Side-chain substitutions in a minibinder against an archaeal DUF1699 protein

The starting design is a helical minibinder of 82 residues that lays its first and third helices against an archaeal DUF1699 domain-containing protein. All structures and binding changes described here are computational predictions, not observations.

Target sequence: MKVFKAKRKEDMIAHIREGFTDAEVYITLRPCIDIVVELLENGPNLATIYCPPSLYKLTSDRVRHALEKVGISLEPMGGGAGRPRVYSENDVVEIRKLQKLGHSITRISKELGIPRRTIYYLLRDEDLGTRQP

Starting binder sequence: MSERRKEIPKRMKKVYKLAEKLLDRIERGEDIEKLLEETEELLKEIEELMKELEGTDKREFRNFKFGYDIMKDLYEELKKLQ

This is the structural model for those sequences.
């Protein structure tokens, strides 16, 4: 199992770009689109991506579905200590609920106390295809 | 790996970077219509590359399909935010 441990996305991507042959990887950042694309392109035998449970829960449904369609598993691994300011799946569910009710991102930010940038980052890596007009 | 593989990673990054820029520009209230036109053109380029890969390299086809499915769904969602 290959372990990619980094605090910055750019640093993790640089390590991934060195290439790997492992079927299983563990990453210490949220499996966002940028990281997953680099894993797919630089790991010819990739079958499973592991990440901490808290980051697993923050992974978008869009990324999960796209990985499933190409036969790559995304799974939680390890019991990292809880981190402050980690947004949960409950936060994402509430954001989507308010979008279905027609609330703007600005309004959702005010109602949930979540910064607009954070909402956009959560939704950018999440499934945007379920939004209601 | 072929020369084609080196080009593929660079092109995919451009697609994802444009998707990120689209989201940021929508947050600022910029002209979504032009951004969607740029995204549509990129989706067409990805479709052409996928046709070349289909039947020749199943793994590279899967990698582009991953990116294409995500970008297409994002594009359709951005159209709804109008």
């Amino acid at each position: 199992m290959k372990v990619f441990k980094a605090k910055r996305k750019e640093d993790m991507i640089a390590h991934i770009r060195e290439g790997f042959t492992d079927a299983e990887v563990y990453i210490t950042l949220r499996p966002c689109i940028d990281i997953v694309v680099e894993l797919l392109e630089n790991g010819p035998n990739l079958a499973t991506i592991y990440c901490p449970p808290s980051l697993y829960k923050l992974t978008s449904d869009r990324v999960r579905h796209a990985l499933e369609k190409v036969g790559i598993s995304l799974e939680p691994m390890g019991g990292g200590a809880g981190r402050p300011r980690v947004y949960s799946e409950n936060d994402v569910v509430e954001i989507r609920k308010l979008q279905k009710l027609g609330h703007s991102i600005t309004r959702i930010s005010k109602e949930l106390g979540i910064p607009r940038r954070t909402i956009y980052y959560l939704l950018r890596d999440e499934d945007l295809g379920t939004r209601q007009p | 790996m072929s020369e084609r593989r080196k080009e593929i990673p660079k092109r995919m990054k451009k697609v994802y970077k444009l998707a990120e820029k689209l989201l940021d520009r929508i947050e600022r209230g910029e002209d979504i219509e032009k951004l969607l036109e740029e995204t549509e053109e990129l989706l067409k380029e990805i479709e052409e590359l996928m046709k070349e890969l289909e039947g020749t390299d199943k793994r590279e086809f899967r990698n582009f399909k991953f990116g294409y499915d995500i970008m297409k769904d994002l594009y359709e969602e951005l159209k709804k935010l109008q």

From the binder's third helix, F66 sits among the target's V36, V37, L40, A66, L67 and V70. Nearby, binder I70 meets target I33, R62 and A66, and binder D73 forms a salt bridge with target R62. From the first helix, Y16 rests against target I33 and V37. Each round alters the parent sequence, meaning the best design so far.

Round 1 makes the substitution R62K in the binder. In simulations of the complex, the variant is predicted to bind less favorably than the parent sequence, which is retained. The arginine lies against target V70 and hydrogen-bonds to its backbone. Lysine keeps the charge but may lack the necessary reach, although the variant cannot be placed reliably enough to tell.

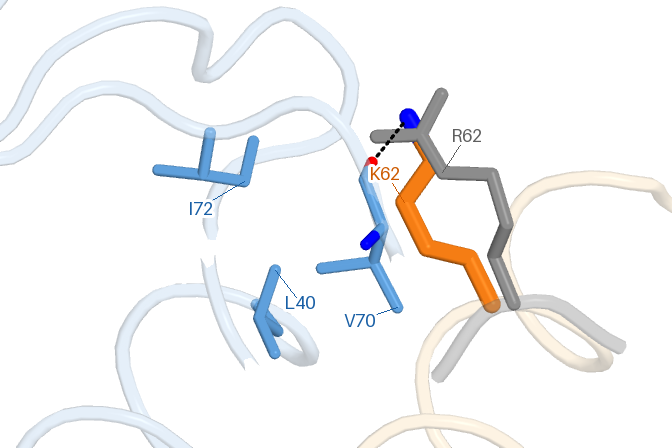
Binder R62K near target L40, V70 and I72, with the old side chain in gray, the new one in orange and target residues in blue. The close-ups each come from a single predicted structure, whose polar contacts are dashed; the description keeps to bonds found in a majority of the models.

Round 2 combines P9S and F66W. Predicted target engagement is reduced, and neither is kept. Binder P9 touches target E41 in the parent, while F66 occupies the hydrophobic center of the site. Tryptophan may be too bulky there, but the variant's placement is uncertain and the two effects cannot be separated.

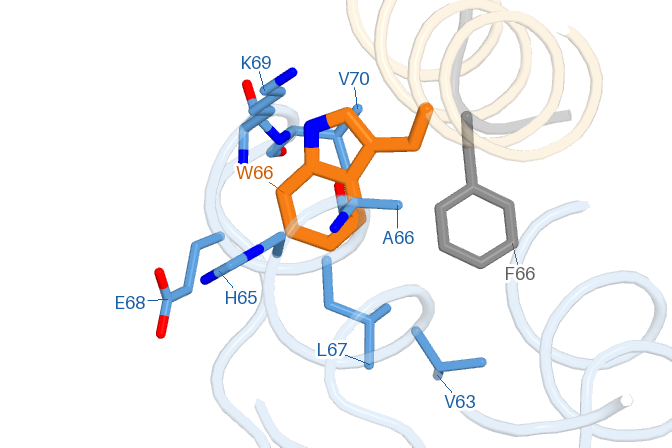
F66W, laid onto the parent's pose, near target V63, A66, L67 and V70.

Round 3 introduces K80G. The modelled interface is likely as good as the parent's, and the parent stays. Near the end of the binder's third helix, neither lysine nor glycine makes lasting contact with the target.

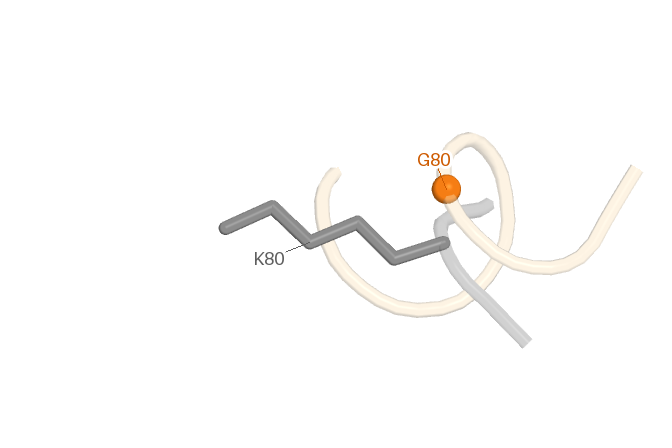
K80G, with the old binder laid onto the new pose and no target residue close enough to draw.

Round 4 pairs R5M with Y16L. The result is predicted to be an equivalent binder and is not adopted. Methionine gives up the hydrogen bond from binder R5 to the backbone of target E41, and leucine keeps target V37 but loses I33. Binder N63 also loses its hydrogen bond to the backbone of target L40, apparently with little net cost.

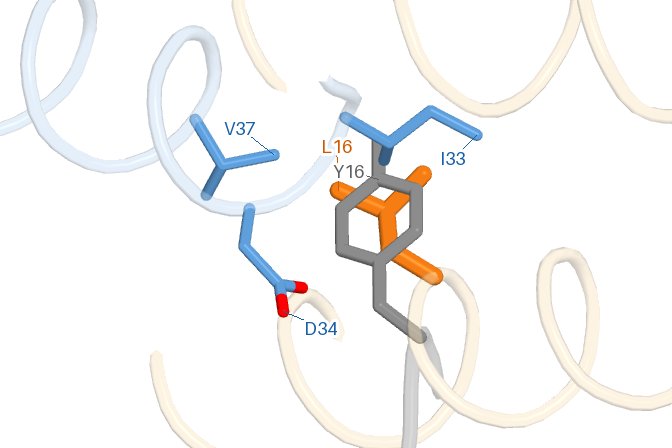
Y16L beside target I33, D34 and V37.

Round 5 tests R5M alone. The variant is expected to bind about as favorably as the parent, which remains in place. The pose shifts and the bond to the backbone of target E41 again disappears, suggesting that this bond is dispensable.

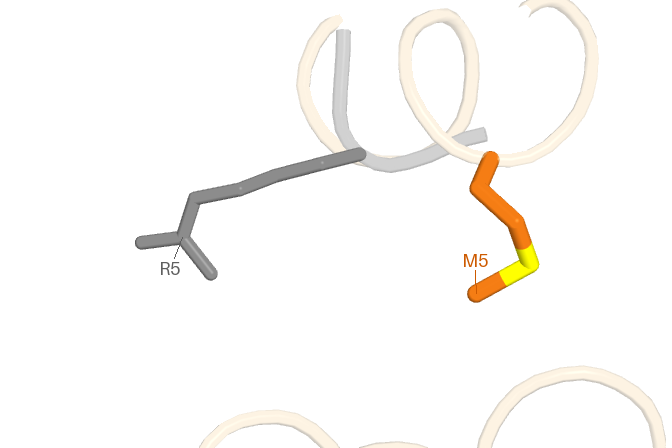
R5M, with the old binder laid onto the new pose and no target residue close enough to draw.

Round 6 introduces E77V in the third helix. Computed engagement falls, and the substitution is dropped. The glutamate has no persistent partner on the target and the variant has no dependable placement, so the contacts offer no explanation.

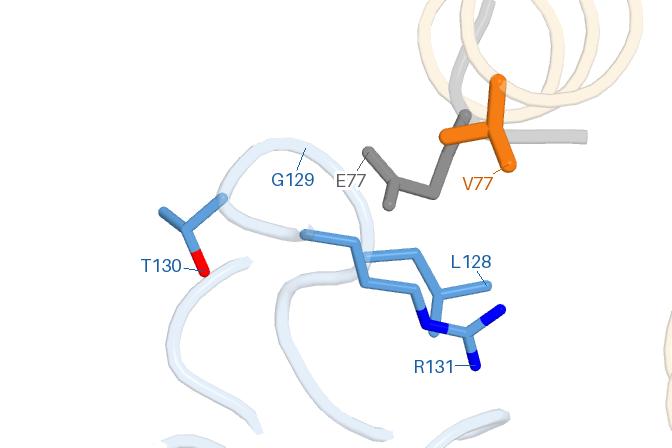
E77V, laid onto the parent's pose, near target L128, G129, T130 and R131.

Round 7 makes M12K in the first helix. The modelled interface is likely far better, and this variant becomes the parent sequence. Methionine only grazes target V37 and E41, whereas lysine forms a salt bridge with E41. Binder Y16 gains a hydrogen bond to the same glutamate. The benefit plausibly comes from giving this acidic group both a countercharge and a neutral donor.

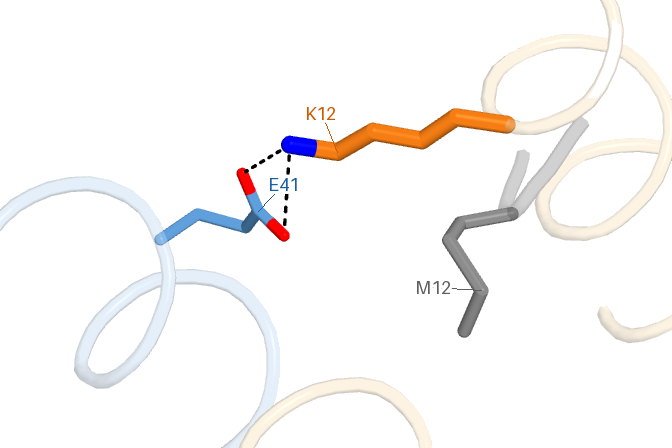
M12K beside target E41, with the old binder laid onto the new pose.

Round 8 introduces I70R. Relative to the new parent, it is predicted to make a far poorer binder and is discarded. The isoleucine fits among target I33, R62, V63 and A66. No reliable pose emerges for the variant, but a positive charge probably suits neither these nonpolar side chains nor the target's arginine.

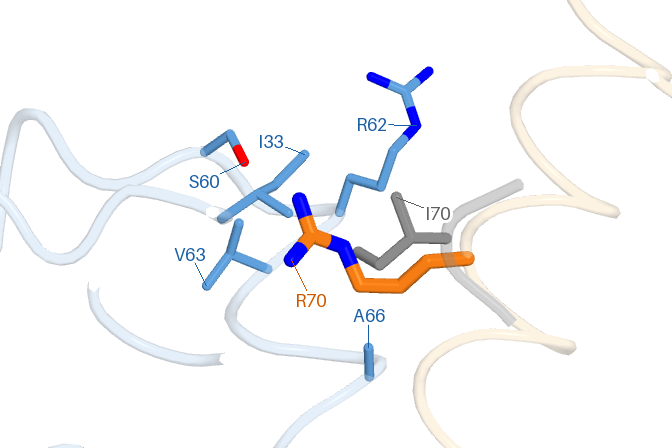
I70R, laid onto the parent's pose, near target I33, R62, V63 and A66.

Round 9 combines D69E and I70L. The variant is predicted to bind less favorably, and the parent stands. Glutamate lies more fully against target A66 and K69 than aspartate does, and binder D73 gains a hydrogen bond to target H65. However, leucine loses target V63, binder L23 leaves target I33, and the hydrogen bonds from binder Y16 to target E41 and binder R59 to the target L40 backbone disappear. Either substitution could be responsible.

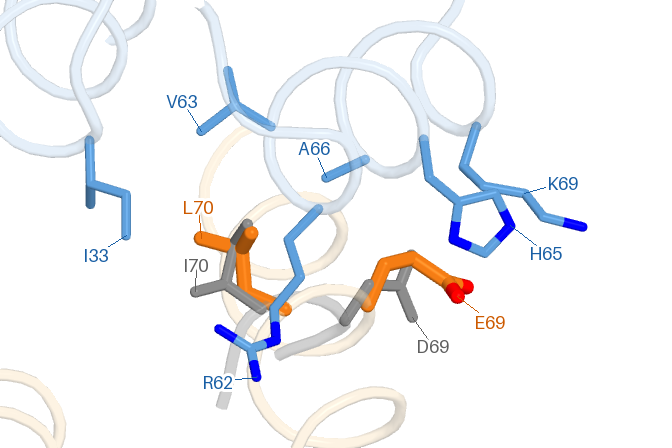
I70L and D69E near target I33, R62, V63, H65, A66 and K69.

Round 10 makes I70V. Predicted engagement is greatly reduced, so isoleucine stays. Valine, one carbon smaller, still touches target I33 and R62 but no longer reaches V63 or A66. Although binder K12 settles against target E41, the space around position 70 is probably left underfilled.

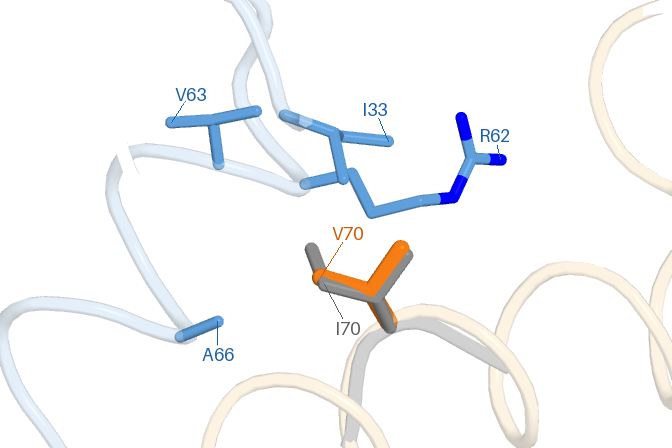
I70V among target I33, R62, V63 and A66.

Round 11 pairs P9L with D69V. The computed interface is likely better than the parent's, and both are carried forward. Binder position 9 has no sustained target contact before or after. Where aspartate merely brushes target A66 and K69, valine nestles against both and against H65. Binder D73 trades its salt bridge with target R62 for a hydrogen bond to H65, and binder R59 loses its bond to the target L40 backbone. The added nonpolar contact is an attractive explanation, but leucine could also contribute, perhaps by regularizing the first helix.

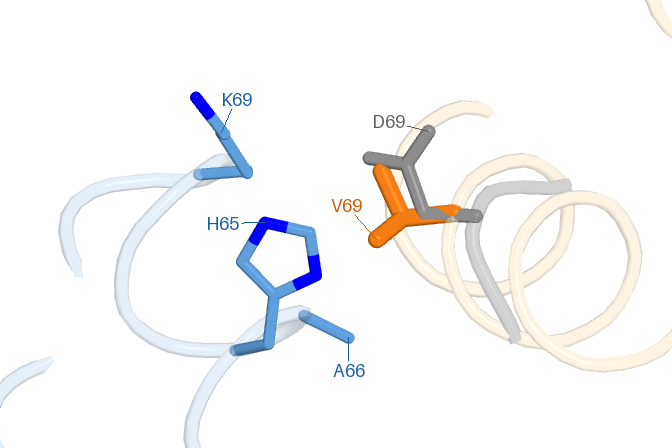
D69V beside target H65, A66 and K69.

Round 12 introduces N63K. It is expected to make a poorer binder and is not kept. The asparagine rests against target L40, while lysine extends to V37 and E41 as well, forming a salt bridge with E41. Binder K12 meanwhile loses its own bridge to that glutamate. The lysines appear to compete, so the new ion pair only displaces an existing one.

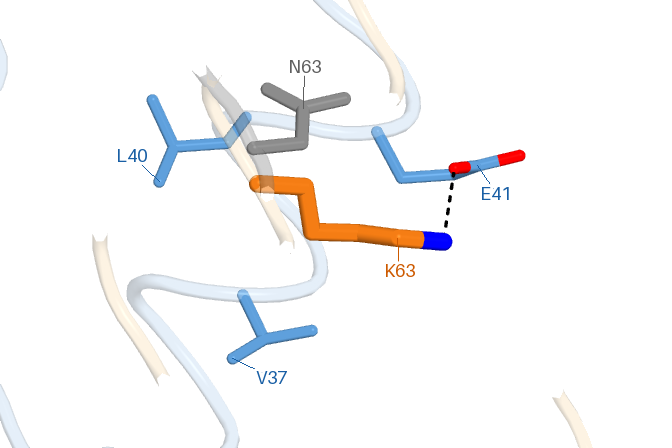
N63K beside target V37, L40 and E41.

Round 13 makes E20F in the first helix. In simulations the variant is predicted to bind more favorably, and it becomes the parent sequence. The glutamate has no stable target contact, and in the starting design it lies near the similarly charged target D34. Phenylalanine covers target I33, D34 and V37, probably burying more nonpolar surface while removing an unhelpful charge.

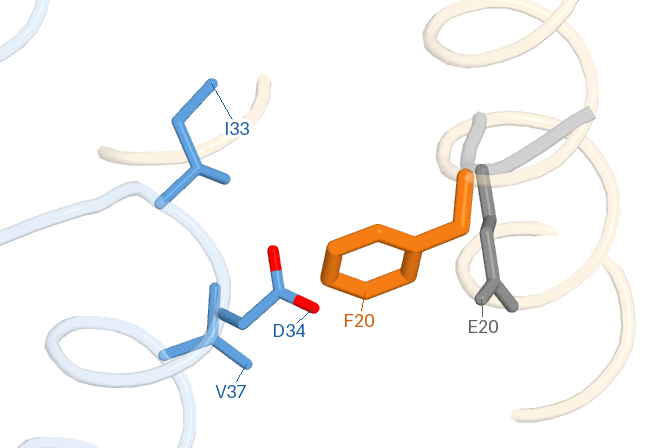
E20F beside target I33, D34 and V37.

Round 14 tests Y16L alone. Predicted engagement drops sharply, and tyrosine is retained. Leucine still touches target V37 but loses the contact and hydrogen bond with E41, and new contacts from binder R62, N63 and F66 do not compensate. In round 4, alongside R5M, the same substitution was tolerated, but the tyrosine then had no bond to E41. Its value seems to depend on the arrangement that arrived with M12K.

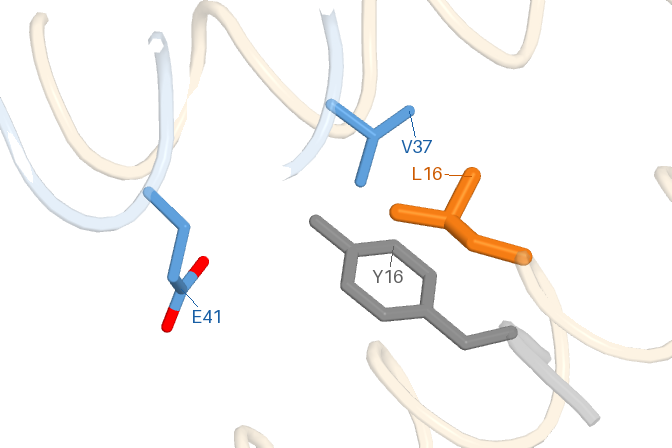
Y16L beside target V37 and E41.

Round 15 introduces I70E. The modelled interface is likely far worse, and the parent is unchanged. Glutamate forms a salt bridge with target R62 and still touches I33, but gives up V63 and A66, while binder Y16 loses its hold on target E41. An ion pair seems insufficient to repay the cost of placing a charge in largely nonpolar surroundings.

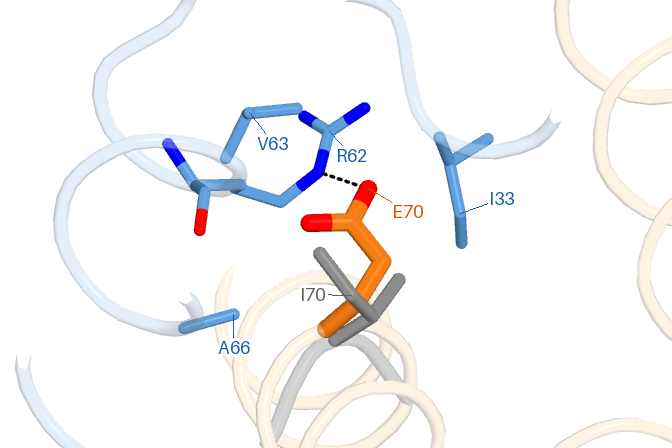
I70E among target I33, R62, V63 and A66.

Round 16 makes L42Y in the binder's second helix. It is predicted to give a poorer binder and is set aside. Neither side chain engages the target, yet binder L23 loses contact with target I33. The larger ring may disturb how the binder's helices fit together.

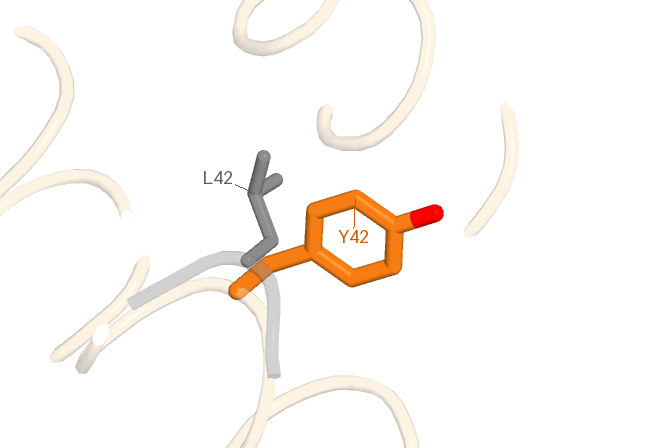
L42Y, with no target residue close enough to draw.

Round 17 introduces K44R, also in the second helix. The variant is expected to bind about as favorably as the parent and is not adopted. The charge is conserved, and neither residue has a regular partner on the target.

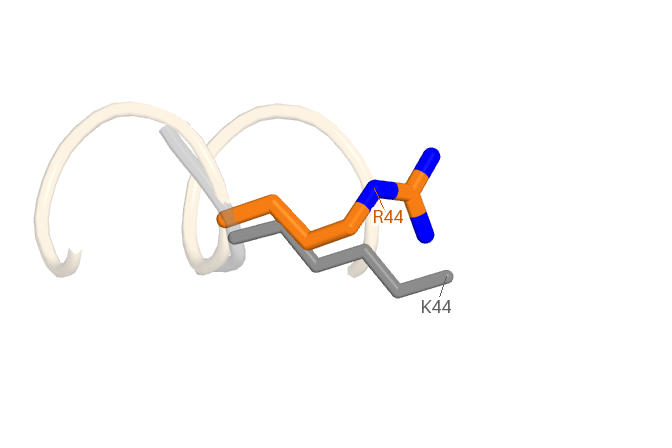
K44R, with no target residue close enough to draw.

Round 18 combines E60H and I70Y. Predicted engagement is comparable, so the parent stays. Histidine removes a negative charge near target E41 without making a lasting contact. Tyrosine keeps target I33, R62 and V63 but loses A66, while binder F66 exchanges target V37 for I33 and binder R62 gains contacts with target L40 and I72. The ring may be an adequate filler, or relief of charge repulsion may mask its cost.

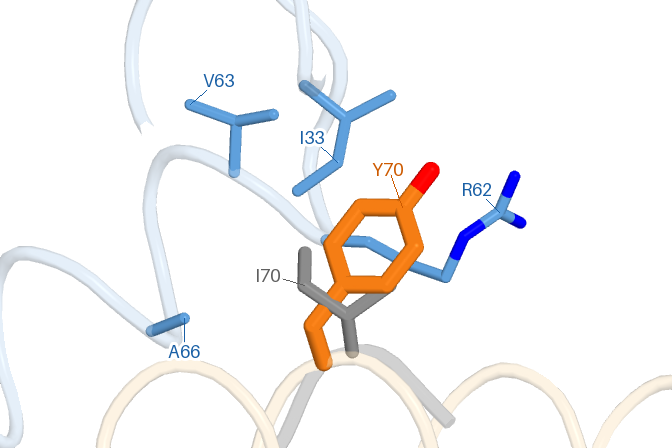
I70Y among target I33, R62, V63 and A66.

Round 19 makes D73N. The computed interface is likely far worse, and aspartate is kept. In the parent it lies against target R62 and hydrogen-bonds to H65. With asparagine the binder adopts a different pose, in which this residue bonds to target R117. The negative charge may help to fix the binder's position, even without a direct salt bridge.

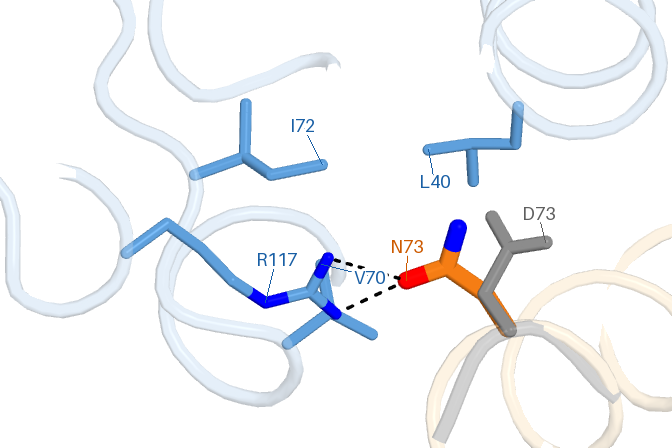
D73N near target L40, V70, I72 and R117, with the old binder laid onto the new pose.

The best design is the one from round 13, carrying P9L, M12K, E20F and D69V. It is predicted to bind far better than the start, and its interface is modelled with confidence.

Final binder sequence: MSERRKEILKRKKKVYKLAFKLLDRIERGEDIEKLLEETEELLKEIEELMKELEGTDKREFRNFKFGYVIMKDLYEELKKLQ

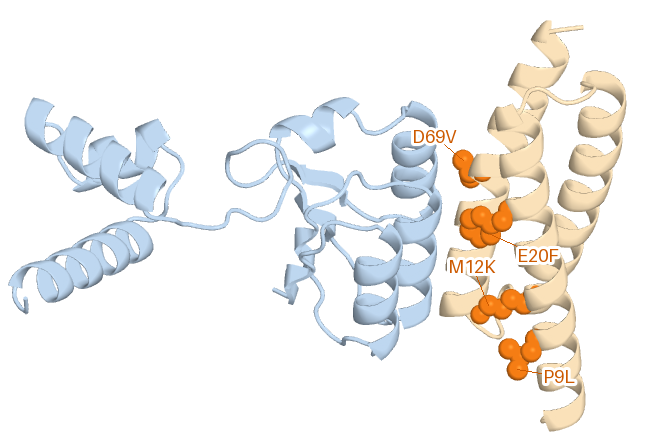
The whole final complex, with the target in pale blue, the binder in pale orange and side chains that differ from the start as orange spheres.

The predictions favor a binder that covers the nonpolar faces of the target helices bearing V37 and A66. Binder F66 occupies the center, F20 extends the coverage over target I33 and V37, and V69, introduced together with L9, meets target H65, A66 and K69. Binder position 70 appears to need a substantial, uncharged side chain that reaches target V63. Isoleucine serves well, and tyrosine is tolerated in company with E60H.

Around this core, the predictions favor specific polar partners: binder K12 and Y16 for target E41, aspartate at binder position 73 beside target R62 and H65, and arginine at binder position 62 beside target V70. They argue against charging or shrinking binder position 70, neutralizing position 73, removing Y16 once it bonds to target E41, and adding a rival lysine at position 63. They also advise care at binder positions 42 and 77, where substitutions weaken predicted binding even though the replaced residue had no lasting contact with the target.